# Fitting a nanobody to a YCII-related domain

How does a binder grip a surface where charged and oily side chains sit side by side? This site on a YCII-related domain-containing protein from Dothideomycetes mixes lysines and acidic residues with leucines and prolines, across helix, strand and loop. Covering nonpolar groups can pay, but taking water away from a nearby charge has a cost.

Target sequence: MAPSSAAAERAPLQEWFVICPDFDGVLEKRLKVRPEHLSRLKQDPDDFWLWGGPMLEEPIQEGKSTPPKMKGSAMLVGARTREEVVERLKNDIYVSEGVWDWDKAQIFPFKSTLRKAL

Starting nanobody (VHH, 123 residues): QVQLQESGGGLVQPGGSLRLSCAASGDLSRINSVGWYRQAPGHQRELVAVKNIFGATYYTESVKGRFTISRDNARKMVYLQMNSLKPEDTAVYYCNALEFLFGRRGRSIADYWGQGTQVTVSS

This is the structural model for those sequences.
């Protein structure tokens, strides 16, 4: 039997690595919606968003007038179950506004063993 | 903790220009997104312009080519240059910033708003 919401609250937190690709051609919409997407993160548990950022079509280049195009998001989240991850991310404004292509999202149980700032 | 204060609003004739300024009391280096919103009487607050940490910008359609958002982290300032102003640009303009607080107490995101500055474009 899969754990219920009540059972999830008793399990230890685990890390989940998530890739959420964007639909094709949605960069302007992503930019429009991004402030609200970020603002709504305040409502999430303090230990949900561990890191994250946009996946880019190409590396950032200093001196270029046009920043690189974003093509999706990658993130590490803290949650007790996969179902908690799905519930929060599937209901993100990026999904409801048609930025993230949820059918292509990938969620992996994860364990960080090395982290270092660039 | 960032506090935002707008200035530079006022009365201007159609076709004129204004530069709105938004002074921040805190460090802007961790600010992920800066933006300007406006609200006319009887209307919902609407996004005018936003600039993210990577420098990408979005402008609502009615201001494209006329307005430019910029930021100066050293001076702790966010700007909105408004050219070719029209009566429909009349509104209270609000500065907004979103900060990532990773590794800090409390929330991972903080949302800051200024008090607003009135822009009136009248013939």
């Amino acid at each position: 039997m899969a754990p219920s919401s009540a059972a999830a609250e008793r399990a230890p937190l685990q890390e989940w690595f998530v890739i959420c690709p964007d639909f094709d051609g949605v960069l302007e919409k992503r930019l429009k919606v991004r402030p609200e997407h970020l603002s709504r993160l305040k409502q999430d548990p303090d230990d949900f968003w561990l890191w994250g950022g946009p996946m880019l079509e190409e590396p950032i280049q200093e001196g270029k007038s046009t920043p690189p195009k974003m093509k999706g998001s990658a993130m590490l989240v803290g949650a007790r179950t996969r179902e908690e991850v799905v519930e929060r991310l599937k209901n993100d404004i990026y999904v409801s506004e048609g930025v993230w292509d949820w059918d292509k999202a990938q969620i992996f149980p994860f364990k960080s063993t090395l982290r270092k700032a660039l | 903790q960032v506090q935002l204060q707008e200035s530079g609003g006022g009365l201007v004739q159609p076709g004129g220009s204004l530069r709105l300024s938004c002074a921040a009391s805190g460090d802007l280096s961790r600010i992920n997104s800066v933006g300007w919103y406006r609200q006319a009487p009887g209307h919902q607050r609407e996004l005018v312009a936003v600039k993210n940490i990577f420098g990408a910008t979005y402008y609502t359609e009615s201001v494209k080519g006329r307005f430019t958002i910029s930021r100066d982290n050293a001076r702790k300032m966010v700007y909105l240059q408004m050219n070719s102003l029209k009566p429909e640009d009349t509104a209270v303009y609000y500065c907004n910033a979103l900060e990532f607080l990773f590794g800090r107490r409390g929330r991972s995101i903080a949302d800051y708003w200024g008090q607003g500055t009135q822009v009136t474009v009248s013939s």

Every structure and binding outcome here is a computational prediction, with no assay behind it. Numbering runs sequentially along each chain, without an antibody scheme. Each design mutates the incumbent, the best binder so far, and its mutations carry forward only if it takes over.

## CDR2 and CDR3

Is Y58G expected to increase affinity for the target?

Prediction: No, a large decrease is expected. In the binder's CDR2, Tyr58 lies against the target's helical Glu28, Leu31 and Lys32. Glycine has no side chain to cover that surface, a likely reason why no reliable bound structure emerges.

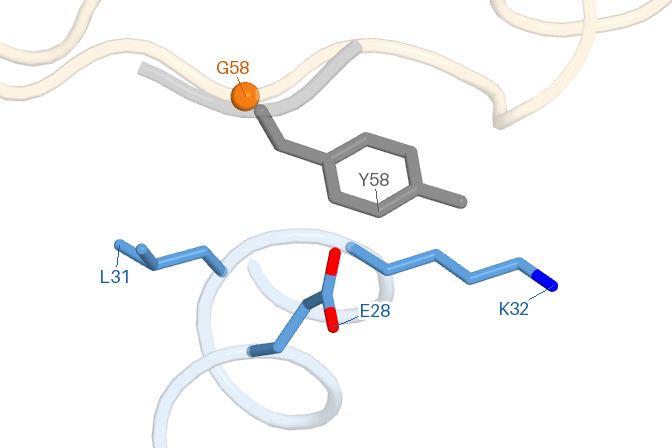
Y58G overlaid on the incumbent's pose, with the old side chain gray, the new residue orange, and target Glu28, Leu31 and Lys32 blue. Here and below, any dashes link polar atoms that lie close in one sampled model; some don't hold up in repeat predictions, and the text doesn't count them.

How does R107D stack up against the incumbent on binding?

Prediction: Far behind it. The binder's Arg107, in CDR3, only grazes target Lys42 and Asp46, yet the mutant cannot be placed with confidence. Reversing the charge may introduce repulsion from the target's aspartate.

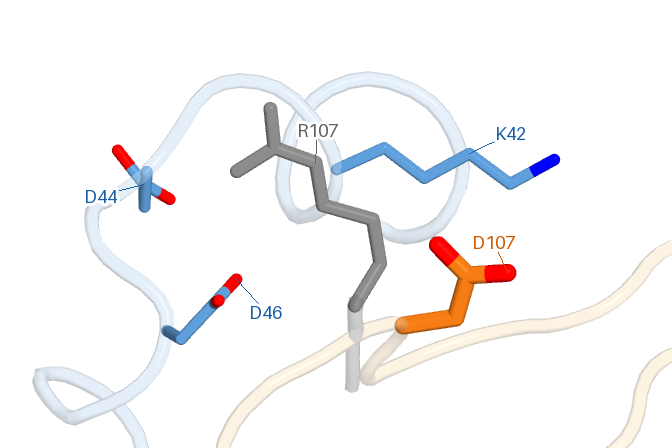
R107D beside target Lys42, Asp44 and Asp46.

Is there any binding benefit from A56I+S108V?

Prediction: None, the pair is a serious liability. The binder's Ala56 nestles against target Leu31 and Pro67, while its Ser108 brushes target Trp49. No dependable complex results. Isoleucine may crowd the alanine's niche, but neither mutation is tested alone.

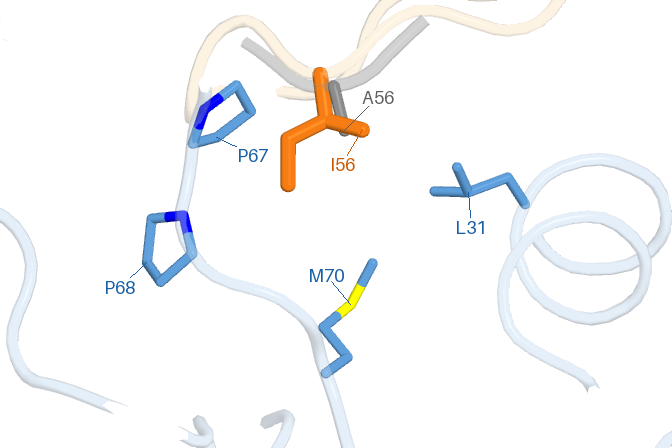
A56I overlaid on the incumbent's pose, near target Leu31, Pro67, Pro68 and Met70.

Is F54L+R107F beneficial, detrimental or neutral?

Prediction: Beneficial, and this design becomes the incumbent. In CDR2, the binder trades Phe54's contacts with target Pro54 and Ile60 for Leu54's contact with target Met70. Its new Phe107 rests on target Leu41 and Trp49, nonpolar partners that plausibly suit a ring better than a charge. Either mutation could supply the gain.

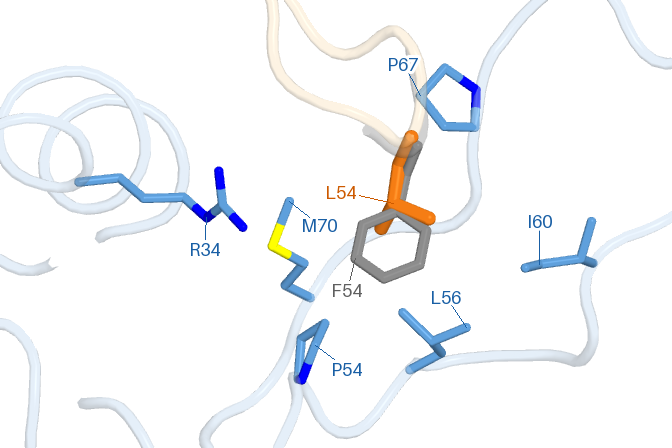
F54L among target Arg34, Pro54, Leu56, Ile60, Pro67 and Met70.

## The charges of the helical face

Is N32G+D111I expected to raise affinity?

Prediction: No, a steep drop is expected. The binder's Asn32, in CDR1, hydrogen-bonds to target Arg34, and its Asp111 forms a salt bridge with target Lys42. Neither replacement offers those polar groups, and no convincing pose remains. The individual effects cannot be separated.

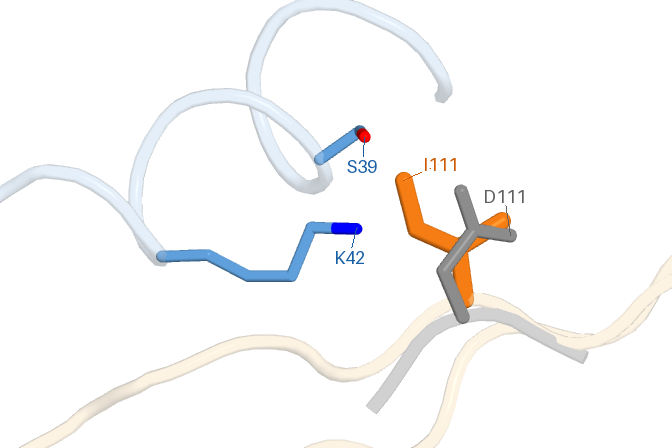
D111I overlaid on the incumbent's pose, near target Ser39 and Lys42.

Where does Y58D+F107G stand against the incumbent?

Prediction: Far behind. The binder gives up the ring that covers target Glu28, Leu31 and Lys32, along with the one that meets target Leu41 and Trp49. Its placement becomes uncertain, perhaps because so much nonpolar surface disappears.

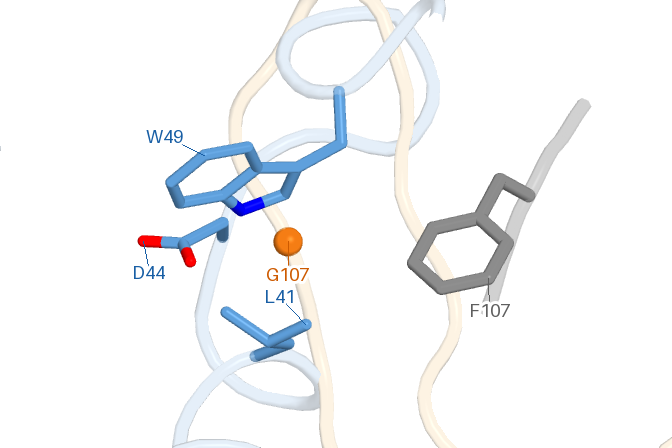
F107G overlaid on the incumbent's pose, near target Leu41, Asp44 and Trp49.

Does Y58D alone bring any binding benefit?

Prediction: None, it is a major liability even with the binder's Phe107 intact. Again there is no trustworthy pose. Like glycine, aspartate probably cannot replace the ring's packing on target Leu31 and Lys32, and it may also repel target Glu28.

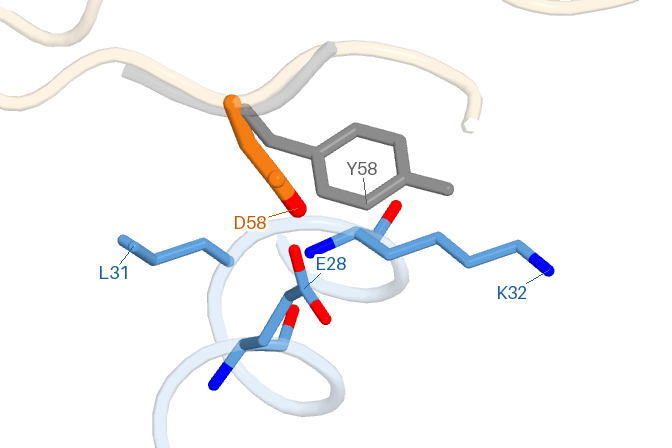
Y58D overlaid on the incumbent's pose, beside target Glu28, Leu31 and Lys32.

Which label fits N32R: beneficial, detrimental or neutral?

Prediction: Strongly detrimental. The binder's Asn32 hydrogen-bonds to target Arg34, so the mutation would bring a long, positive side chain toward another. Repulsion or crowding could explain the lack of a well-defined complex.

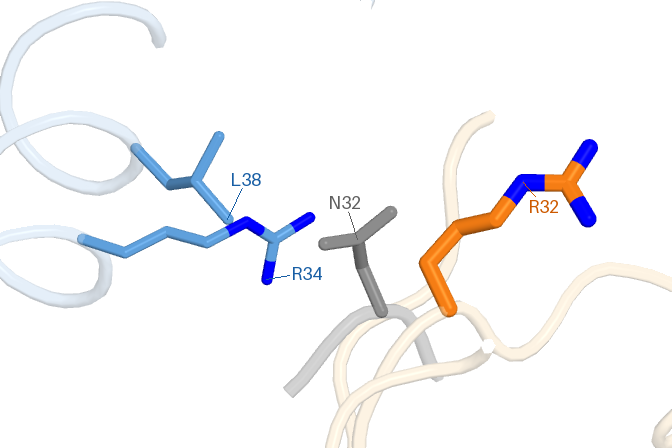
N32R beside target Arg34 and Leu38.

## The prolines and their neighbours

Is I53F expected to increase affinity?

Prediction: Yes, a large increase is expected, making this the incumbent. The binder's Ile53 has no consistent partner, whereas Phe53 reaches target Arg34 and Pro54. Its neighbour Leu54 also picks up target Ile60. Aromatic faces pack well against arginine and proline, which probably explains the gain.

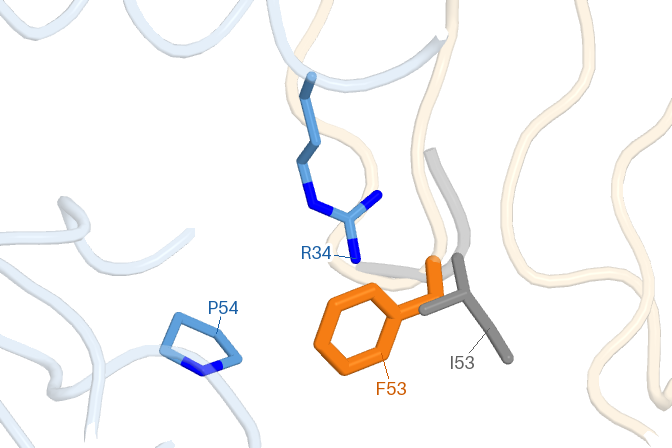
I53F with target Arg34 and Pro54.

How does L98I compare with the incumbent on binding?

Prediction: Roughly level, so the binder keeps Leu98. Both isomers sit in CDR3 against target Pro35 and Leu38, suggesting that this nonpolar contact tolerates a shift in branching.

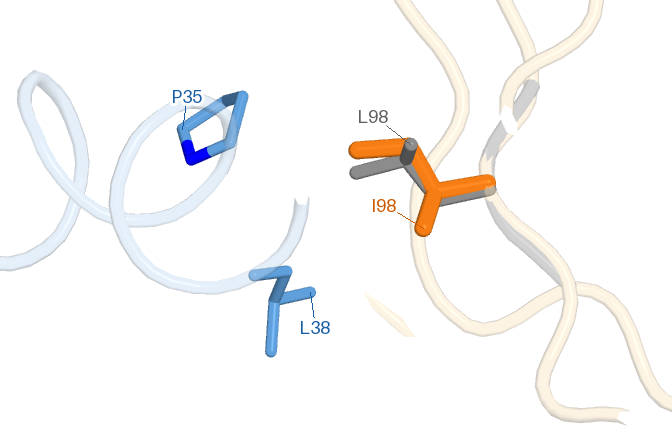
L98I with target Pro35 and Leu38.

Is there any binding benefit from L54Y?

Prediction: None, it is a heavy liability. The binder's Leu54 touches target Ile60 and Met70. Tyrosine keeps these, adds target Leu56, Pro67 and Pro68, and hydrogen-bonds to the Pro68 backbone. The contacts do not explain the loss, though fitting in the ring might carry a cost.

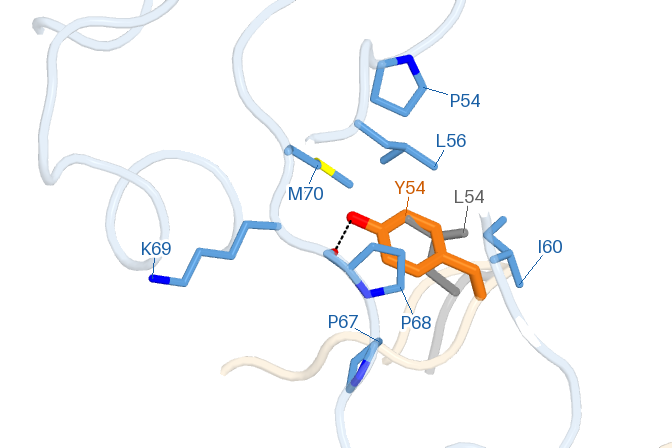
L54Y among target Leu56, Ile60, Pro67, Pro68 and Met70.

Is L54Y+Y58W beneficial, detrimental or neutral?

Prediction: Detrimental. The binder's Tyr54 meets the same residues as in the previous design, without the backbone hydrogen bond. Its Trp58 still covers target Glu28, Leu31 and Lys32 and adds a hydrogen bond to that glutamate. The setback is smaller than with L54Y alone, so tryptophan may compensate in part.

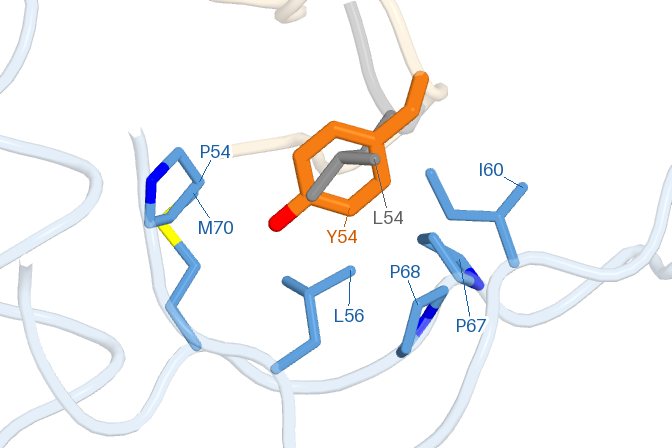
L54Y in the double mutant, with target Leu56, Ile60, Pro67, Pro68 and Met70.

## The acidic loop and nearby strands

Is N32D+F107I expected to strengthen binding?

Prediction: Yes, a gain is expected, and the pair joins the incumbent. The binder's Asp32 turns the hydrogen bond with target Arg34 into a salt bridge. Its Ile107 lies against target Trp49 and Leu50, with a backbone-to-backbone hydrogen bond to the tryptophan.

Nearby, binder Arg105 gains a salt bridge to target Asp46, binder Gly106 bonds backbone to backbone with that aspartate, and binder Ile109 reaches target Ser39. Charge pairing and a better-seated CDR3 may both contribute.

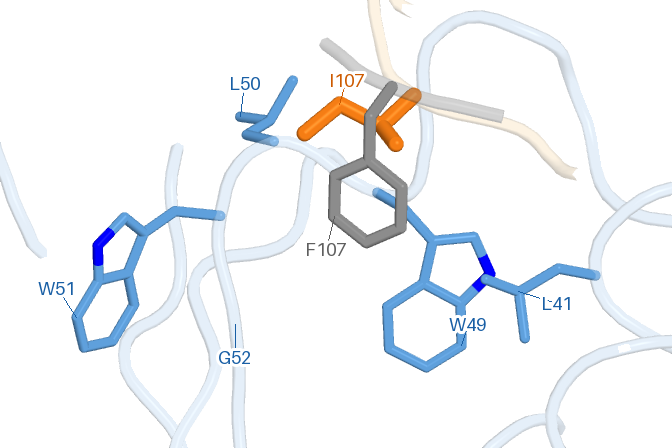
F107I with target Leu41, Trp49, Leu50 and Trp51.

How does Y58A+G106Y stack up against the incumbent?

Prediction: Behind it. The binder's Ala58 retains only target Leu31. Binder Tyr59 gains a backbone hydrogen bond to target Lys32, but binder Lys64 now sits near that like charge. In CDR3, Tyr106 touches target Asp46 without glycine's backbone bond, Arg105 loses target Asp47, and Ile107 loses its bond to target Trp49. Both sites may share the blame.

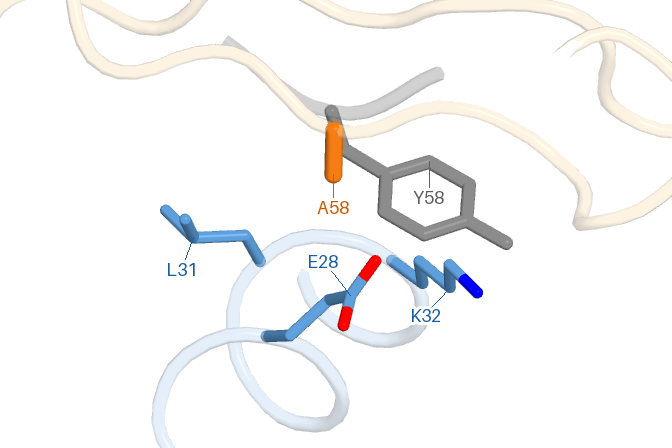
Y58A with target Glu28, Leu31 and Lys32.

Does L54W+G106R offer any binding benefit?

Prediction: None, it is a severe liability. The binder's Trp54 spreads over target Pro54, Leu56, Ile60, Pro68 and Met70, and its Arg106 swaps the backbone bond with target Asp46 for a salt bridge. However, binder Phe53 loses target Arg34 and Pro54, and binder Ala56 loses target Leu31. The bulky indole may displace its neighbours, although its effect is not isolated.

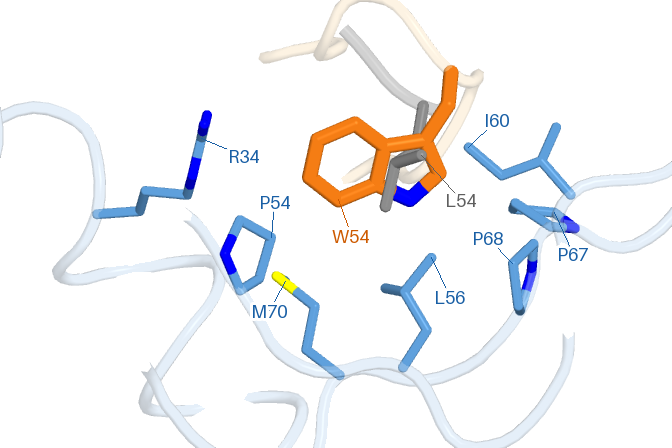
L54W among target Arg34, Pro54, Leu56, Ile60, Pro68 and Met70.

## CDR3 along the helix

Which label fits S108D+D111Y: beneficial, detrimental or neutral?

Prediction: Strongly detrimental. Binder position 108, previously just skimming target Leu41 and Lys42, takes over the salt bridge to that lysine from binder Asp111. The new Tyr111 hardly reaches target Pro35, which binder Val50 and Leu98 both lose, and binder Arg105 stops packing against target Asp47. Relocating the charge apparently cannot preserve the surrounding fit in this pair.

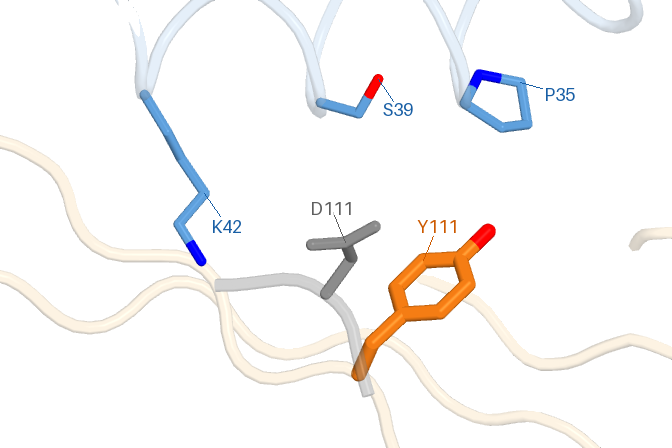
D111Y with target Pro35, Ser39 and Lys42.

Is G55L+I109S expected to increase affinity?

Prediction: No, a large decrease is expected. Binder position 55 only grazes target Pro67 either way. The binder's Ile109, however, spans target Leu38, Ser39, Leu41 and Lys42, whereas serine offers just a backbone hydrogen bond to the lysine.

Binder Phe100 gains target Leu41 and binder Phe102 gains target Trp49 and Leu50, but binder Val50 leaves target Pro35 and binder Arg105 loses contacts with target Asp46 and Asp47. Lost isoleucine packing is a plausible cause, untested alone.

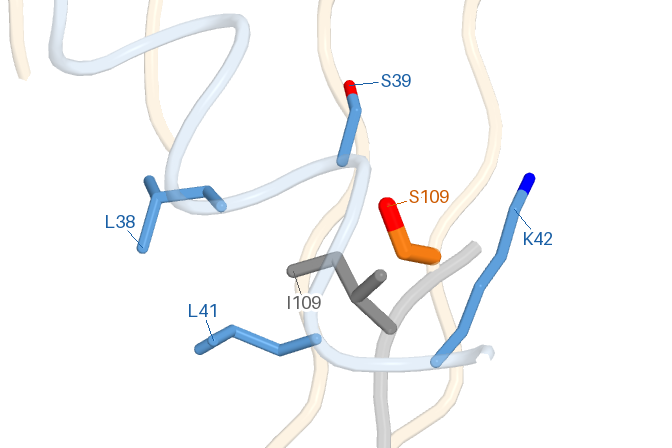
I109S with target Leu38, Ser39, Leu41 and Lys42.

## The whole interface

The best design carries N32D+I53F+F54L+R107I. It is predicted to bind far better than the starting nanobody, with a confidently modelled interface.

Final sequence: QVQLQESGGGLVQPGGSLRLSCAASGDLSRIDSVGWYRQAPGHQRELVAVKNFLGATYYTESVKGRFTISRDNARKMVYLQMNSLKPEDTAVYYCNALEFLFGRRGISIADYWGQGTQVTVSS

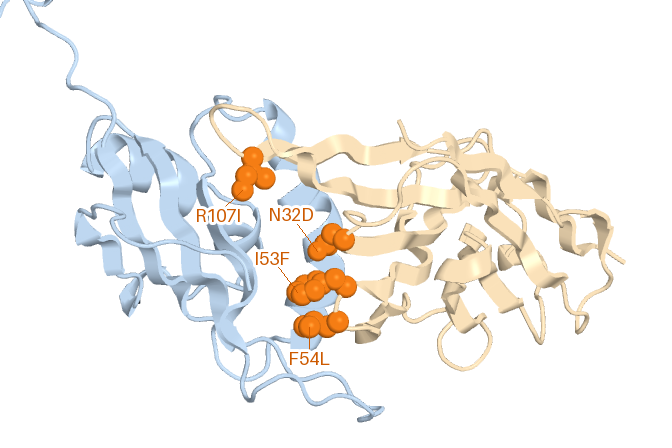
The final complex, with the target pale blue, the binder pale orange, and side chains that differ from the start as orange spheres.

The predictions favor nonpolar cover along the target's helical face, with matching charges around it. On the binder, that means an aromatic ring at 58, leucine or isoleucine at 98, and probably a substantial aliphatic side chain at 109. Acidic residues at binder positions 32 and 111 complement target Arg34 and Lys42, though that evidence comes from paired mutations.

Elsewhere on the binder, they favor phenylalanine at 53, the clearest single gain, beside a modest leucine at 54. In CDR3, the preferred arrangement has a nonpolar residue at 107 against target Trp49, with binder Gly106 and Arg105 engaging the acidic loop.

They argue against stripping the ring from binder position 58, putting arginine at 32 or aspartate at 107, and enlarging 54 to tyrosine or, less certainly, tryptophan. Extra contacts at one position do not ensure better predicted binding, so check what the neighbours give up.